The target was imidazole glycerol phosphate synthase subunit HisH.

Target sequence: MMMIAIVDYGMGNLRSVQKGLEKVGSSARIVRDGADVRAADKLILPGVGAFGDAMKHLKERGLIEPVVEFARSGRPFLGVCLGLQLLFDVSYEEGEFPGLGLIPGKVVRFDFRNLCRPGEPGSPPPGGSGEPSPPPPRGSLNPQALKVPHMGWNQVRWDKPCPLLKDLPSGTHFYFVHSYYVVPDDDAVTVGRCDYGYPFTAAIQRGNVFATQFHPEKSQAAGLTILRNFAAR

Starting minibinder sequence: GDEEIEELAKYMYEDLKENNKDLLEKIKKYLDSGDEDDFEDMFFDLVEYALATGDKDLYKELMGLMEENEENYKKFFEKFREFLQ

This is the structural model for those sequences.
């Protein structure tokens, strides 16, 4: 009998992930210690909140080594939202924090201050005033209209097969809520991209390790397909 | 205490009303339904919003509400109901 374990280190929407798996005919256990992590057949590393807090919580609960060992064991692994970011070497969220170091690269904040500079080729002009009644002038873009966090539904695109994305068309919408995004050293790990002001890595695969910046558990039918595909691995 | 919870709820209501009406609507949905799924949907979005705005005190209070007495976070969101009327 196969067991999917969802890691509880005190920071995540664990119940929503568990209910998503139940909806697709799978069960999952919420686990809190290294022995249970090591015993699982498949592992989900979720997360919401600050990167540094998550690393501290994982360390305090003795979960760092078991999670890293699991990811390296060849068994299916899924990181969700903060769980994707934790896989990387370092995050610059509220300082500089080492991550799990499973995927070379870094985690950085969205920065739109230079996205629409005056005089740049192809750049739209700076946005108009805050005047509420008239429609904005045609061709006018306000760089401040792109907000952090990236919050809501957005498209993810891919051009090569990935088991996690099976049975979904490229351009499918998923639900995002994040202020930081991953920048892999090796772009070959990227299996899905999203555009929010500029393109960023929205999904990765490296061997048995999959992860998404979006929330499958909040992405309705498309998200349930992701969870089903993971559970079938 | 109760006064600190009320001030935090008022601060968040006023900010969300101006700056993130979609998230405010998610809070309304939870308050109308009482459903655990609606709570998780709105609460962790709210945590990420607090981080993004750089309000470390708000972020820490929200995370503390999850770890504290269940009565405290129910009290916090019932205060939002008062502002929504």
């Amino acid at each position: 009998m196969m067991m999917i374990a969802i890691v509880d280190y005190g920071m995540g929407n664990l119940r929503s992930v568990q209910k998503g798996l139940e909806k697709v005919g799978s069960s999952a256990r919420i686990v809190r210690d290294g022995a249970d992590v090591r015993a699982a057949d498949k592992l989900i590393l979720p997360g919401v909140g600050a990167f540094g807090d998550a690393m501290k919580h994982l360390k305090e609960r003795g979960l760092i080594e078991p999670v890293v060992e699991f990811a390296r064991s060849g068994r299916p692994f899924l990181g969700v939202c903060l769980g994707l970011q934790l896989l990387f070497d370092v995050s610059y969220e509220e300082g500089e924090f080492p991550g799990l170091g499973l995927i070379p690269g870094k985690v950085v904040r969205f920065d739109f201050r230079n996205l629409c500079r005056p005089g740049e080729p192809g750049s739209p002009p700076p946005g108009g005033s805050g005047e509420p009644s008239p429609p904005p002038p045609r061709g006018s873009l306000n760089p401040q209209a792109l907000k952090v966090p990236h919050m809501g539904w957005n498209q993810v695109r891919w051009d090569k097969p990935c088991p996690l994305l099976k049975d979904l068309p490229s351009g499918t919408h998923f639900y995002f809520v994040h202020s930081y995004y991953v920048v892999p050293d090796d772009d070959a790990v990227t299996v899905g991209r999203c555009d929010y002001g500029y393109p960023f890595t929205a999904a990765i695969q490296r061997g048995n390790v999959f992860a998404t910046q979006f929330h499958p558990e909040k992405s309705q039918a498309a998200g349930l397909t992701i969870l089903r595909n993971f559970a079938a691995r | 205490g109760d006064e600190e919870i009320e001030e935090l709820a008022k601060y968040m209501y006023e900010d969300l009303k101006e700056n993130n009406k979609d998230l405010l609507e998610k809070i309304k949905k939870y308050l109308d339904s009482g459903d655990e799924d609606d709570f998780e949907d709105m609460f962790f979005d709210l945590v990420e919003y607090a981080l993004a705005t750089g309000d470390k005190d708000l972020y820490k209070e929200l995370m503390g509400l999850m770890e504290e007495n269940e009565e405290n976070y129910k009290k916090f969101f019932e205060k939002f109901r008062e502002f929504l009327q």

All structures and binding effects described here were computed, and none was measured.

Tyrosine in place of Val47 and leucine in place of Ala52, both in the binder's third helix, were predicted to weaken binding greatly. In the starting design, the initial template, Val47 lay against the target's Val48, while Ala52 touched the target's Val148 and Pro149 and made a backbone hydrogen bond to its Arg109. The variant could not be placed reliably on the target. Either larger side chain may have crowded these close contacts.

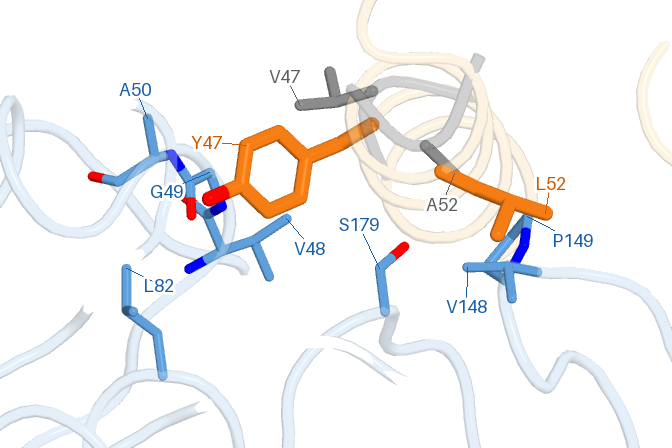
Tyrosine in place of Val47 and leucine in place of Ala52, overlaid on the template's pose near the target's Val48, Val148 and Pro149, with old side chains gray, new ones orange and target residues blue. These views use one predicted model apiece and draw its polar contacts as dashes; some don't hold up in repeat predictions, and the text doesn't count them.

With histidine in place of Asn19 in the first helix, the binder was expected to bind less tightly. The backbone of Asn19 had formed a hydrogen bond with the target's Lys147, which histidine only grazed. The ring may have disturbed the local backbone position.

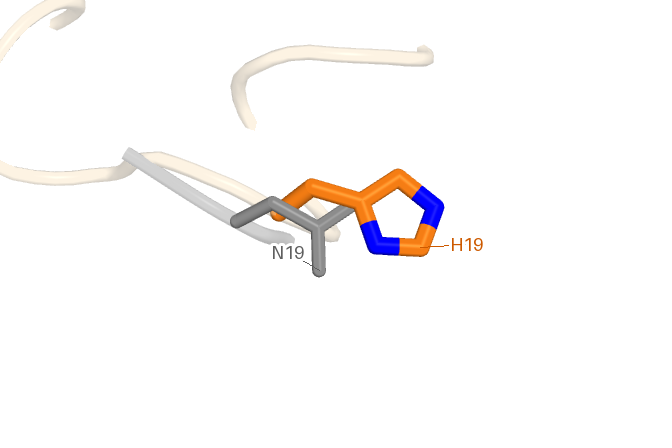
Histidine in place of Asn19, with no target residue near enough to draw.

The variant with asparagine in place of Glu48, in the third helix, was computed to bind far less strongly. Glu48 had lain across the target's Val48 and Val177 and hydrogen-bonded to the backbone of its Gly49. Asparagine retained only the Val177 contact. The binder's Phe44 also left the target's Asn13, and its Asp45 no longer packed against the target's Tyr175 and Val177. This single substitution suggested that the reach or charge of glutamate supported the neighboring contacts as well as its own.

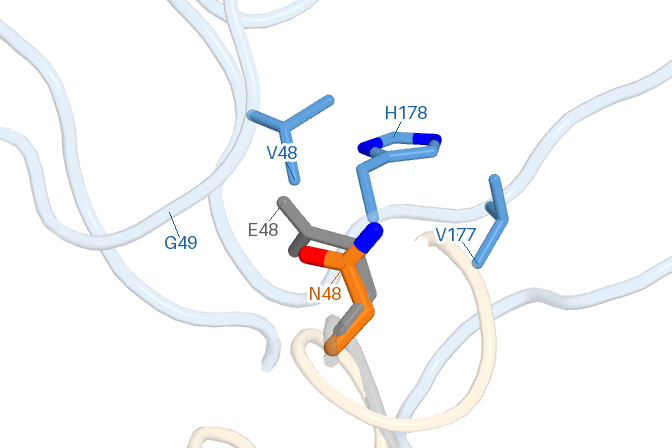
Asparagine in place of Glu48, beside the target's Val48, Gly49 and Val177.

Tyrosine in place of Glu40 and asparagine in place of Phe44, a turn apart on the third helix, sharply reduced predicted binding. Glu40 had touched the target's Asn13 and hydrogen-bonded to its Ser16, and Phe44 had covered the target's Gly12, Asn13 and Val48. No dependable complex emerged. A small amide would replace the broad nonpolar ring poorly, although the simultaneous loss of the carboxylate may also have mattered.

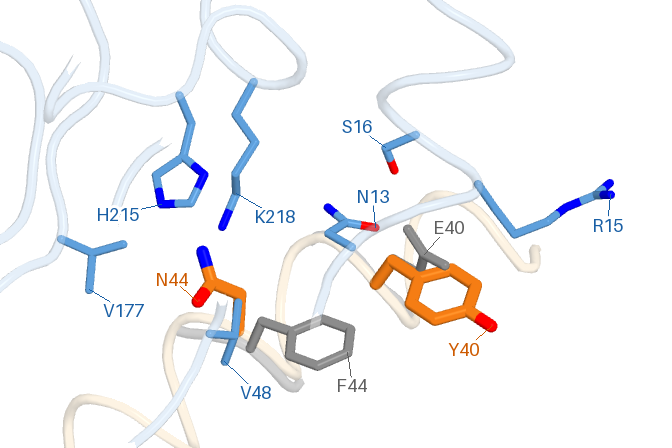
Tyrosine in place of Glu40 and asparagine in place of Phe44, near the target's Asn13, Ser16 and Val48.

With leucine in place of Tyr11 in the first helix, the binder was predicted to bind more tightly, and this variant became the template. Neither side chain made a lasting contact with the target, and the binder's Glu40 stopped packing against the target's Asn13. The contacts did not explain the gain, which may have arisen within the binder's own fold.

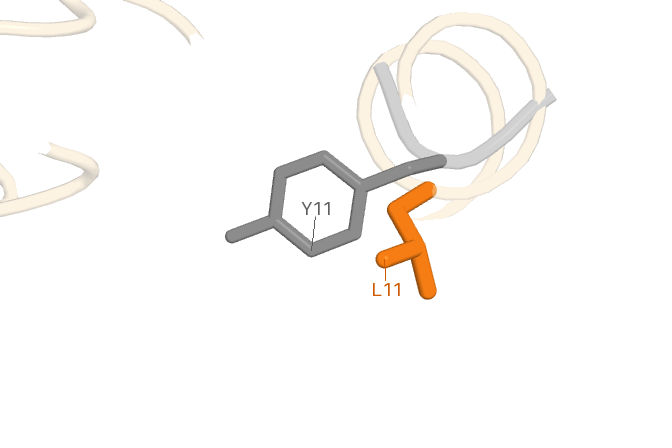
Leucine in place of Tyr11, with no target residue close enough to show.

The variant with proline in place of Asp41, glutamate in place of Asp45 and leucine in place of Met66 was expected to bind much less strongly. Both third-helix aspartates had formed salt bridges with the target's Lys218, and Asp45 had also contacted its Met151 and Tyr175. Met66, in the fourth helix, had only brushed the target's Gly10 to Gly12. The variant's placement was uncertain. Proline was a plausible cause, since it removed a charge and tends to distort helices, but its effect was not isolated.

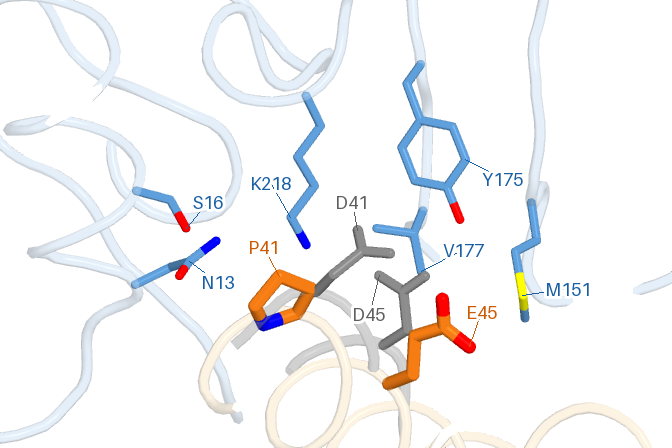
Proline in place of Asp41 and glutamate in place of Asp45, near the target's Met151, Tyr175 and Lys218.

Tyrosine in place of Phe44, leucine in place of Glu48 and histidine in place of Lys56 were together predicted to weaken binding greatly. Of the target residues under Phe44, tyrosine kept Asn13 but lost Gly12 and Val48. Leucine retained the target's Val48 and Val177 and reached its His215, but could not hydrogen-bond to its Gly49. Histidine, in the fourth helix, settled against the target's Ala50 and Glu94, where lysine had scarcely reached Glu94. Hydrogen bonds from the binder's Lys26 to the target's Tyr175, and from its Glu40 to the target's Ser16, also disappeared. The added packing apparently could not offset these losses.

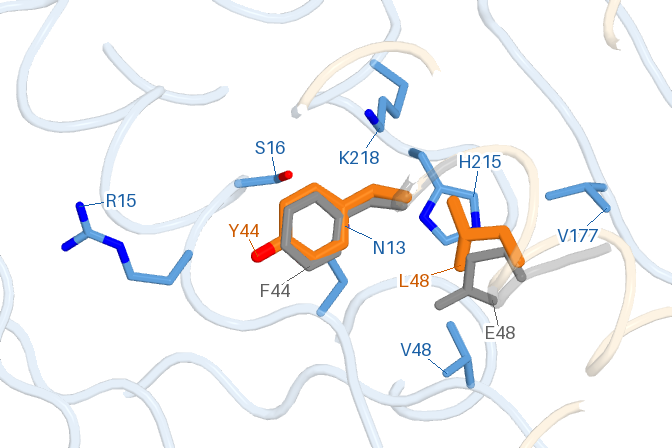
Tyrosine in place of Phe44 and leucine in place of Glu48, with the old binder overlaid on the new pose near the target's Asn13, Val48, Val177 and His215.

Following substitution of leucine for Phe44 and glutamine for Tyr59, the binder was expected to bind far less tightly. Phe44 had rested on the target's Gly12, Asn13 and Val48, while Tyr59, in the fourth helix, had hydrogen-bonded to the target's Asp53 and Ala50 backbone. The modelling gave no trustworthy arrangement. Both replacements were smaller, suggesting that ring shape or reach mattered at one or both sites.

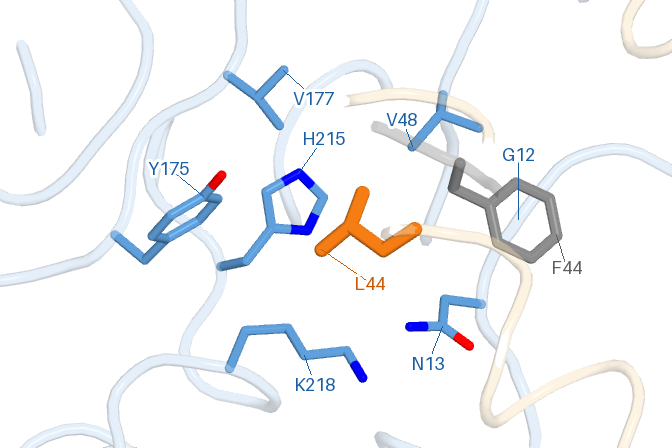
Leucine in place of Phe44, near the target's Gly12, Asn13 and Val48.

The variant with tyrosine in place of Glu40, glycine in place of Tyr59 and histidine in place of Met66 was computed to bind much less strongly. Glu40 had contacted the target's Arg15 and Ser16, Tyr59 had bonded to its Ala50 and Asp53, and Met66 had been marginal. The variant had no well-defined position on the target. Glycine could supply none of the side-chain bonds of Tyr59, and tyrosine at position 40 removed an acid beside an arginine, so either could have contributed.

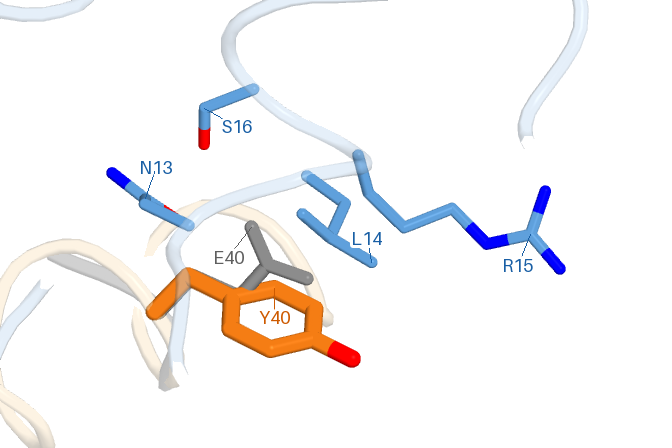
Tyrosine in place of Glu40, overlaid on the template's pose near the target's Arg15 and Ser16.

Asparagine in place of Leu51, in the third helix, weakened predicted binding. Like leucine, it lay against the target's Gly49 and Ala50, and it added a hydrogen bond to the target's Glu93. The binder's Tyr59 gained contact with the target's Gly49, but its Val47 left the target's Val48 and its Glu40 lost a hydrogen bond to the target's Ser16. A bond to Glu93 was thus insufficient by itself, perhaps because the small amide offered less packing surface.

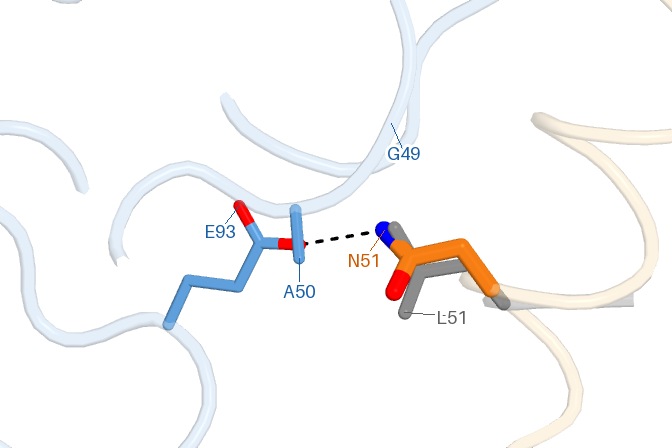
Asparagine in place of Leu51, beside the target's Gly49, Ala50 and Glu93.

With phenylalanine in place of Glu40 and tyrosine in place of Leu51, the binder was predicted to bind far less tightly. Phenylalanine still touched the target's Arg15 but lost the hydrogen bonds to its Ser16. Tyrosine kept the target's Gly49 and Ala50 and both packed against and hydrogen-bonded to its Glu93. The binder shifted, gaining bonds to the target's His215 and Ser179 while giving up contacts with its Tyr175, Lys218 and Met151. Either ring could have driven this exchange.

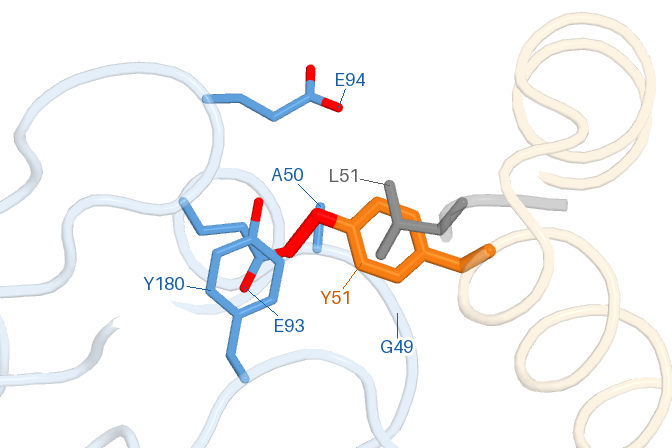
Tyrosine in place of Leu51, near the target's Gly49, Ala50 and Glu93.

The variant with phenylalanine in place of Asp45, lysine in place of Glu48 and glutamate in place of Tyr49 was expected to bind much less strongly. These third-helix residues had respectively engaged the target's Met151, Tyr175 and Lys218; its Val48, Gly49 and Val177; and its Pro149. No reliable complex was obtained. Removing acids and adding a positive charge near the target's Lys218 was probably unfavorable, as may have been the loss of the ring on Pro149.

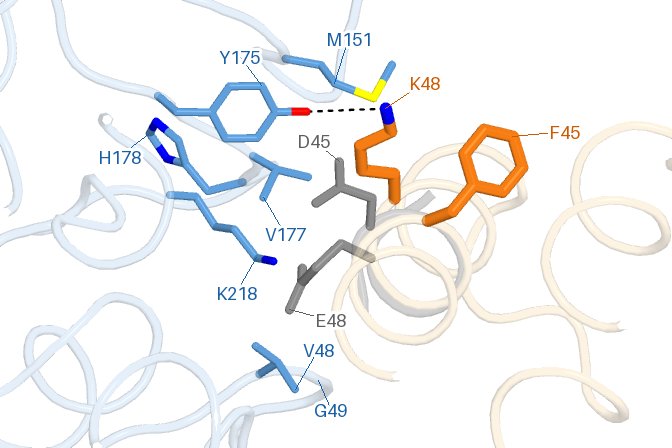
Phenylalanine in place of Asp45 and lysine in place of Glu48, near the target's Val48, Tyr175, Val177 and Lys218.

Leucine in place of Asp22, valine in place of Tyr49 and tyrosine in place of Leu51 greatly weakened predicted binding. Asp22, in the second helix, had no persistent target contact, whereas Tyr49 had rested on the target's Pro149 and Leu51 on its Gly49 and Ala50. The variant's position could not be established. Valine may have been too short to replace the ring, or tyrosine too long for position 51.

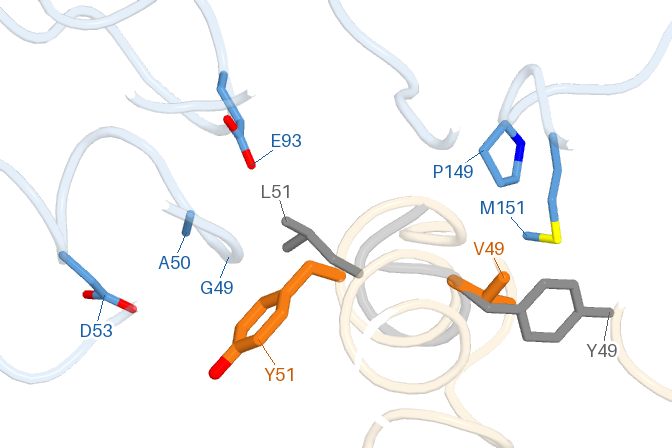
Valine in place of Tyr49 and tyrosine in place of Leu51, near the target's Gly49, Ala50 and Pro149.

With glycine in place of Lys10 and asparagine in place of Asp15, the binder was expected to bind more tightly, and both substitutions were carried into the template. Neither first-helix position touched the target consistently before or after. The binder's Tyr59 gained packing against the target's Gly49, but that had also occurred with asparagine at position 51, so the contacts left the improvement largely unexplained.

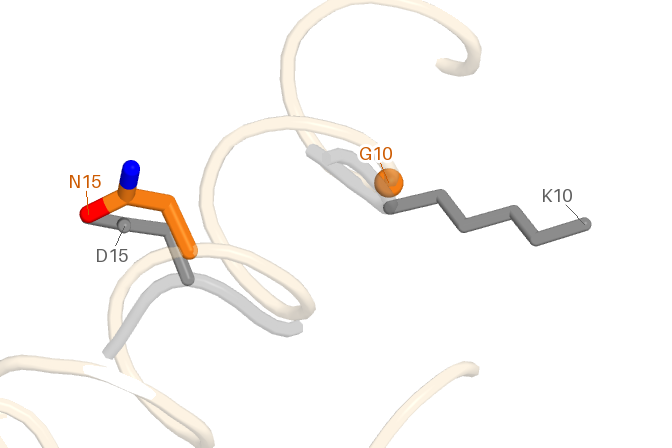
Glycine in place of Lys10 and asparagine in place of Asp15, with no target residue within drawing range.

The variant with arginine in place of Lys60, in the fourth helix, was predicted to bind about as strongly as the template, which was retained. The substitution preserved the positive charge, and neither residue steadily engaged the target.

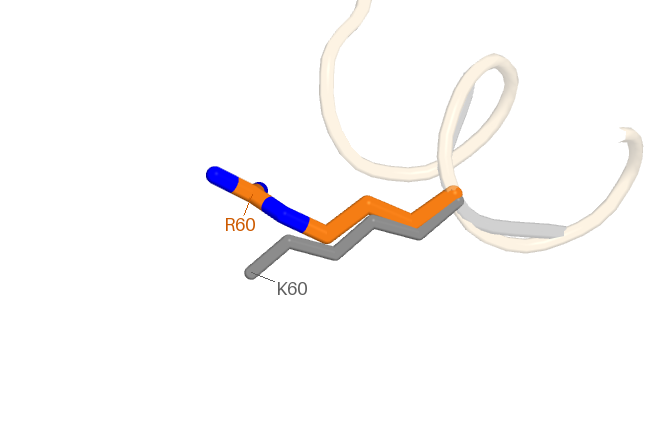
Arginine in place of Lys60, with no target residue near enough to appear.

Serine in place of Glu48 and histidine in place of Tyr59 were computed to weaken binding severely. Glu48 had spanned the target's Val48, Gly49 and Val177, while Tyr59 had covered its Gly49 and Ala50 and hydrogen-bonded to Ala50 and Asp53. No convincing placement was found. Both replacements could form hydrogen bonds, but were probably too short to reach the same partners.

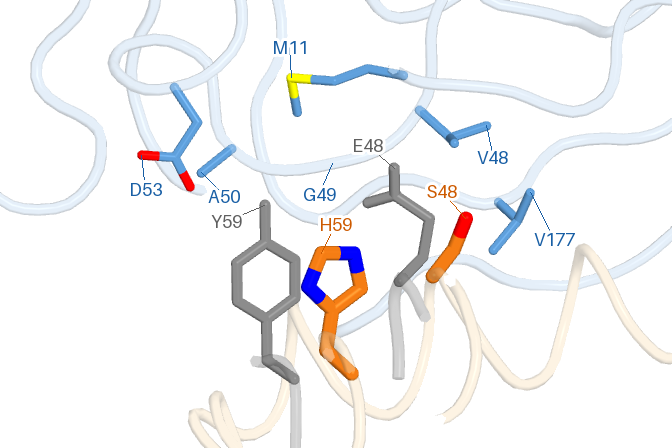
Serine in place of Glu48 and histidine in place of Tyr59, near the target's Val48, Gly49, Ala50 and Asp53.

With valine in place of Leu16, histidine in place of Leu51 and tyrosine in place of Met66, the binder was predicted to bind more tightly, and this variant became the template. Position 16, in the first helix, remained without a steady target contact. Histidine kept the target's Gly49 and Ala50 and added packing and a hydrogen bond with its Glu93. Tyr66 lay against the target's Gly10, whereas methionine had touched its Met11. The binder shifted: its Asp37 switched salt-bridge partners from the target's Lys19 to Arg15, and its Asp35 took up Lys19, while hydrogen bonds from its Lys26 to the target's Tyr175 and its Glu40 to the target's Ser16 were lost. Histidine may have balanced size and polarity better than asparagine or tyrosine, but no substitution could be credited individually.

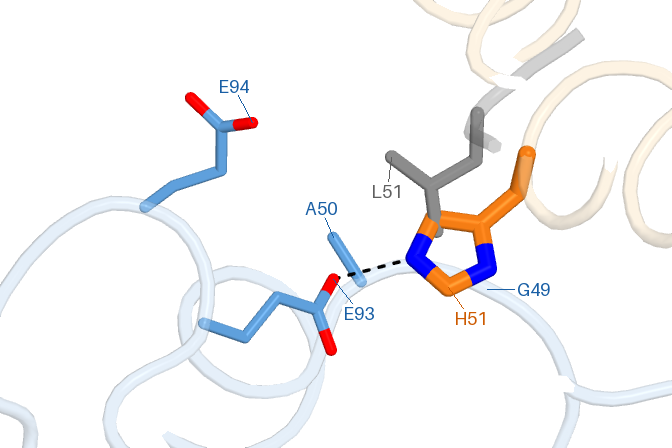
Histidine in place of Leu51, beside the target's Gly49, Ala50 and Glu93.

The variant with aspartate in place of Met12 and alanine in place of Glu25 was expected to bind far less strongly. These positions, in the first and second helices, had no sustained target contact in either design. Nevertheless, the binder moved, and its Asp35 and Asp37 lost their salt bridges to the target's Lys19 and Arg15. The effect was presumably indirect, possibly because a charge in place of methionine unsettled the helical bundle.

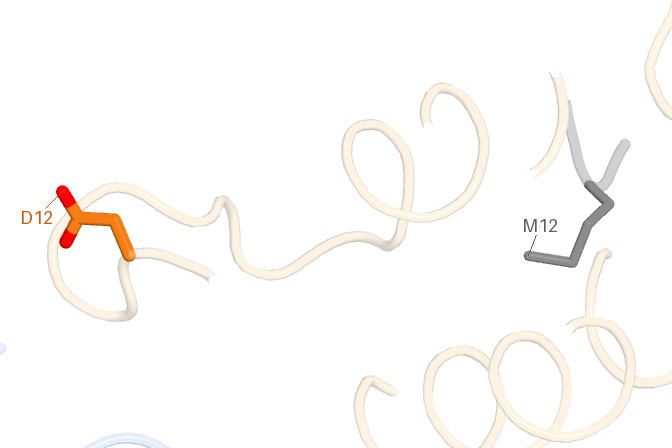
Aspartate in place of Met12, with the old binder overlaid on the new pose and no target residue close enough to draw.

The best design overall carried glycine in place of Lys10, leucine in place of Tyr11, asparagine in place of Asp15, valine in place of Leu16, histidine in place of Leu51 and tyrosine in place of Met66. It was predicted to bind far more strongly than the starting design, and its interface was modelled with confidence.

Final binder sequence: GDEEIEELAGLMYENVKENNKDLLEKIKKYLDSGDEDDFEDMFFDLVEYAHATGDKDLYKELMGLYEENEENYKKFFEKFREFLQ

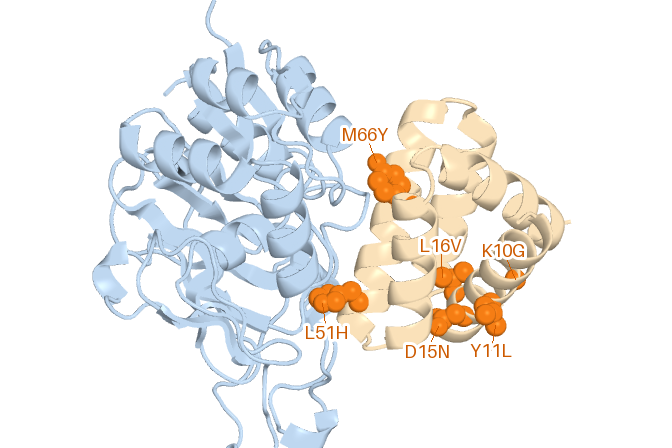
The final complex, with the target pale blue, the binder pale orange and the side chains that differ from the start as orange spheres.

The predictions favored an interface carried by the binder's third and fourth helices, with acids facing the target's basic residues. In the final model, the binder's Asp35 and Asp38 paired with the target's Lys19, Asp37 with Arg15, Asp45 and Glu48 with Lys218, and Glu70 with Arg32 and Arg61. The binder's Asp41 hydrogen-bonded along the target's Asn13 to Ser16. Glutamate at position 48 had the most direct support, its long side chain lying across the target's Val48 and Val177 and bonding to its His215.

Rings were favored over the target's glycine-rich loops, where the absence of side chains can let a flat surface approach closely. The binder's Phe44 covered the target's Gly10 to Gly12 and Val48, and its Tyr66 rested on Gly10. Its His51 and Tyr59 covered the target's Gly49 and Ala50 while hydrogen-bonding to Glu93 and Asp53, respectively. Nearby, the binder's Tyr49 met the target's Met151, its small Ala52 fitted against Pro149, and its Lys56 paired with Glu94.

The predictions disfavored asparagine at binder positions 48 and 51 and histidine at 19. On weaker evidence from combined substitutions, they also disfavored replacing Phe44, Tyr49 or Tyr59, enlarging Val47 and Ala52, and placing rings at 40, proline at 41, tyrosine at 51 or aspartate at 12. Substitutions away from the interface moved predicted binding in both directions, suggesting that the helices supporting the contact surface also mattered.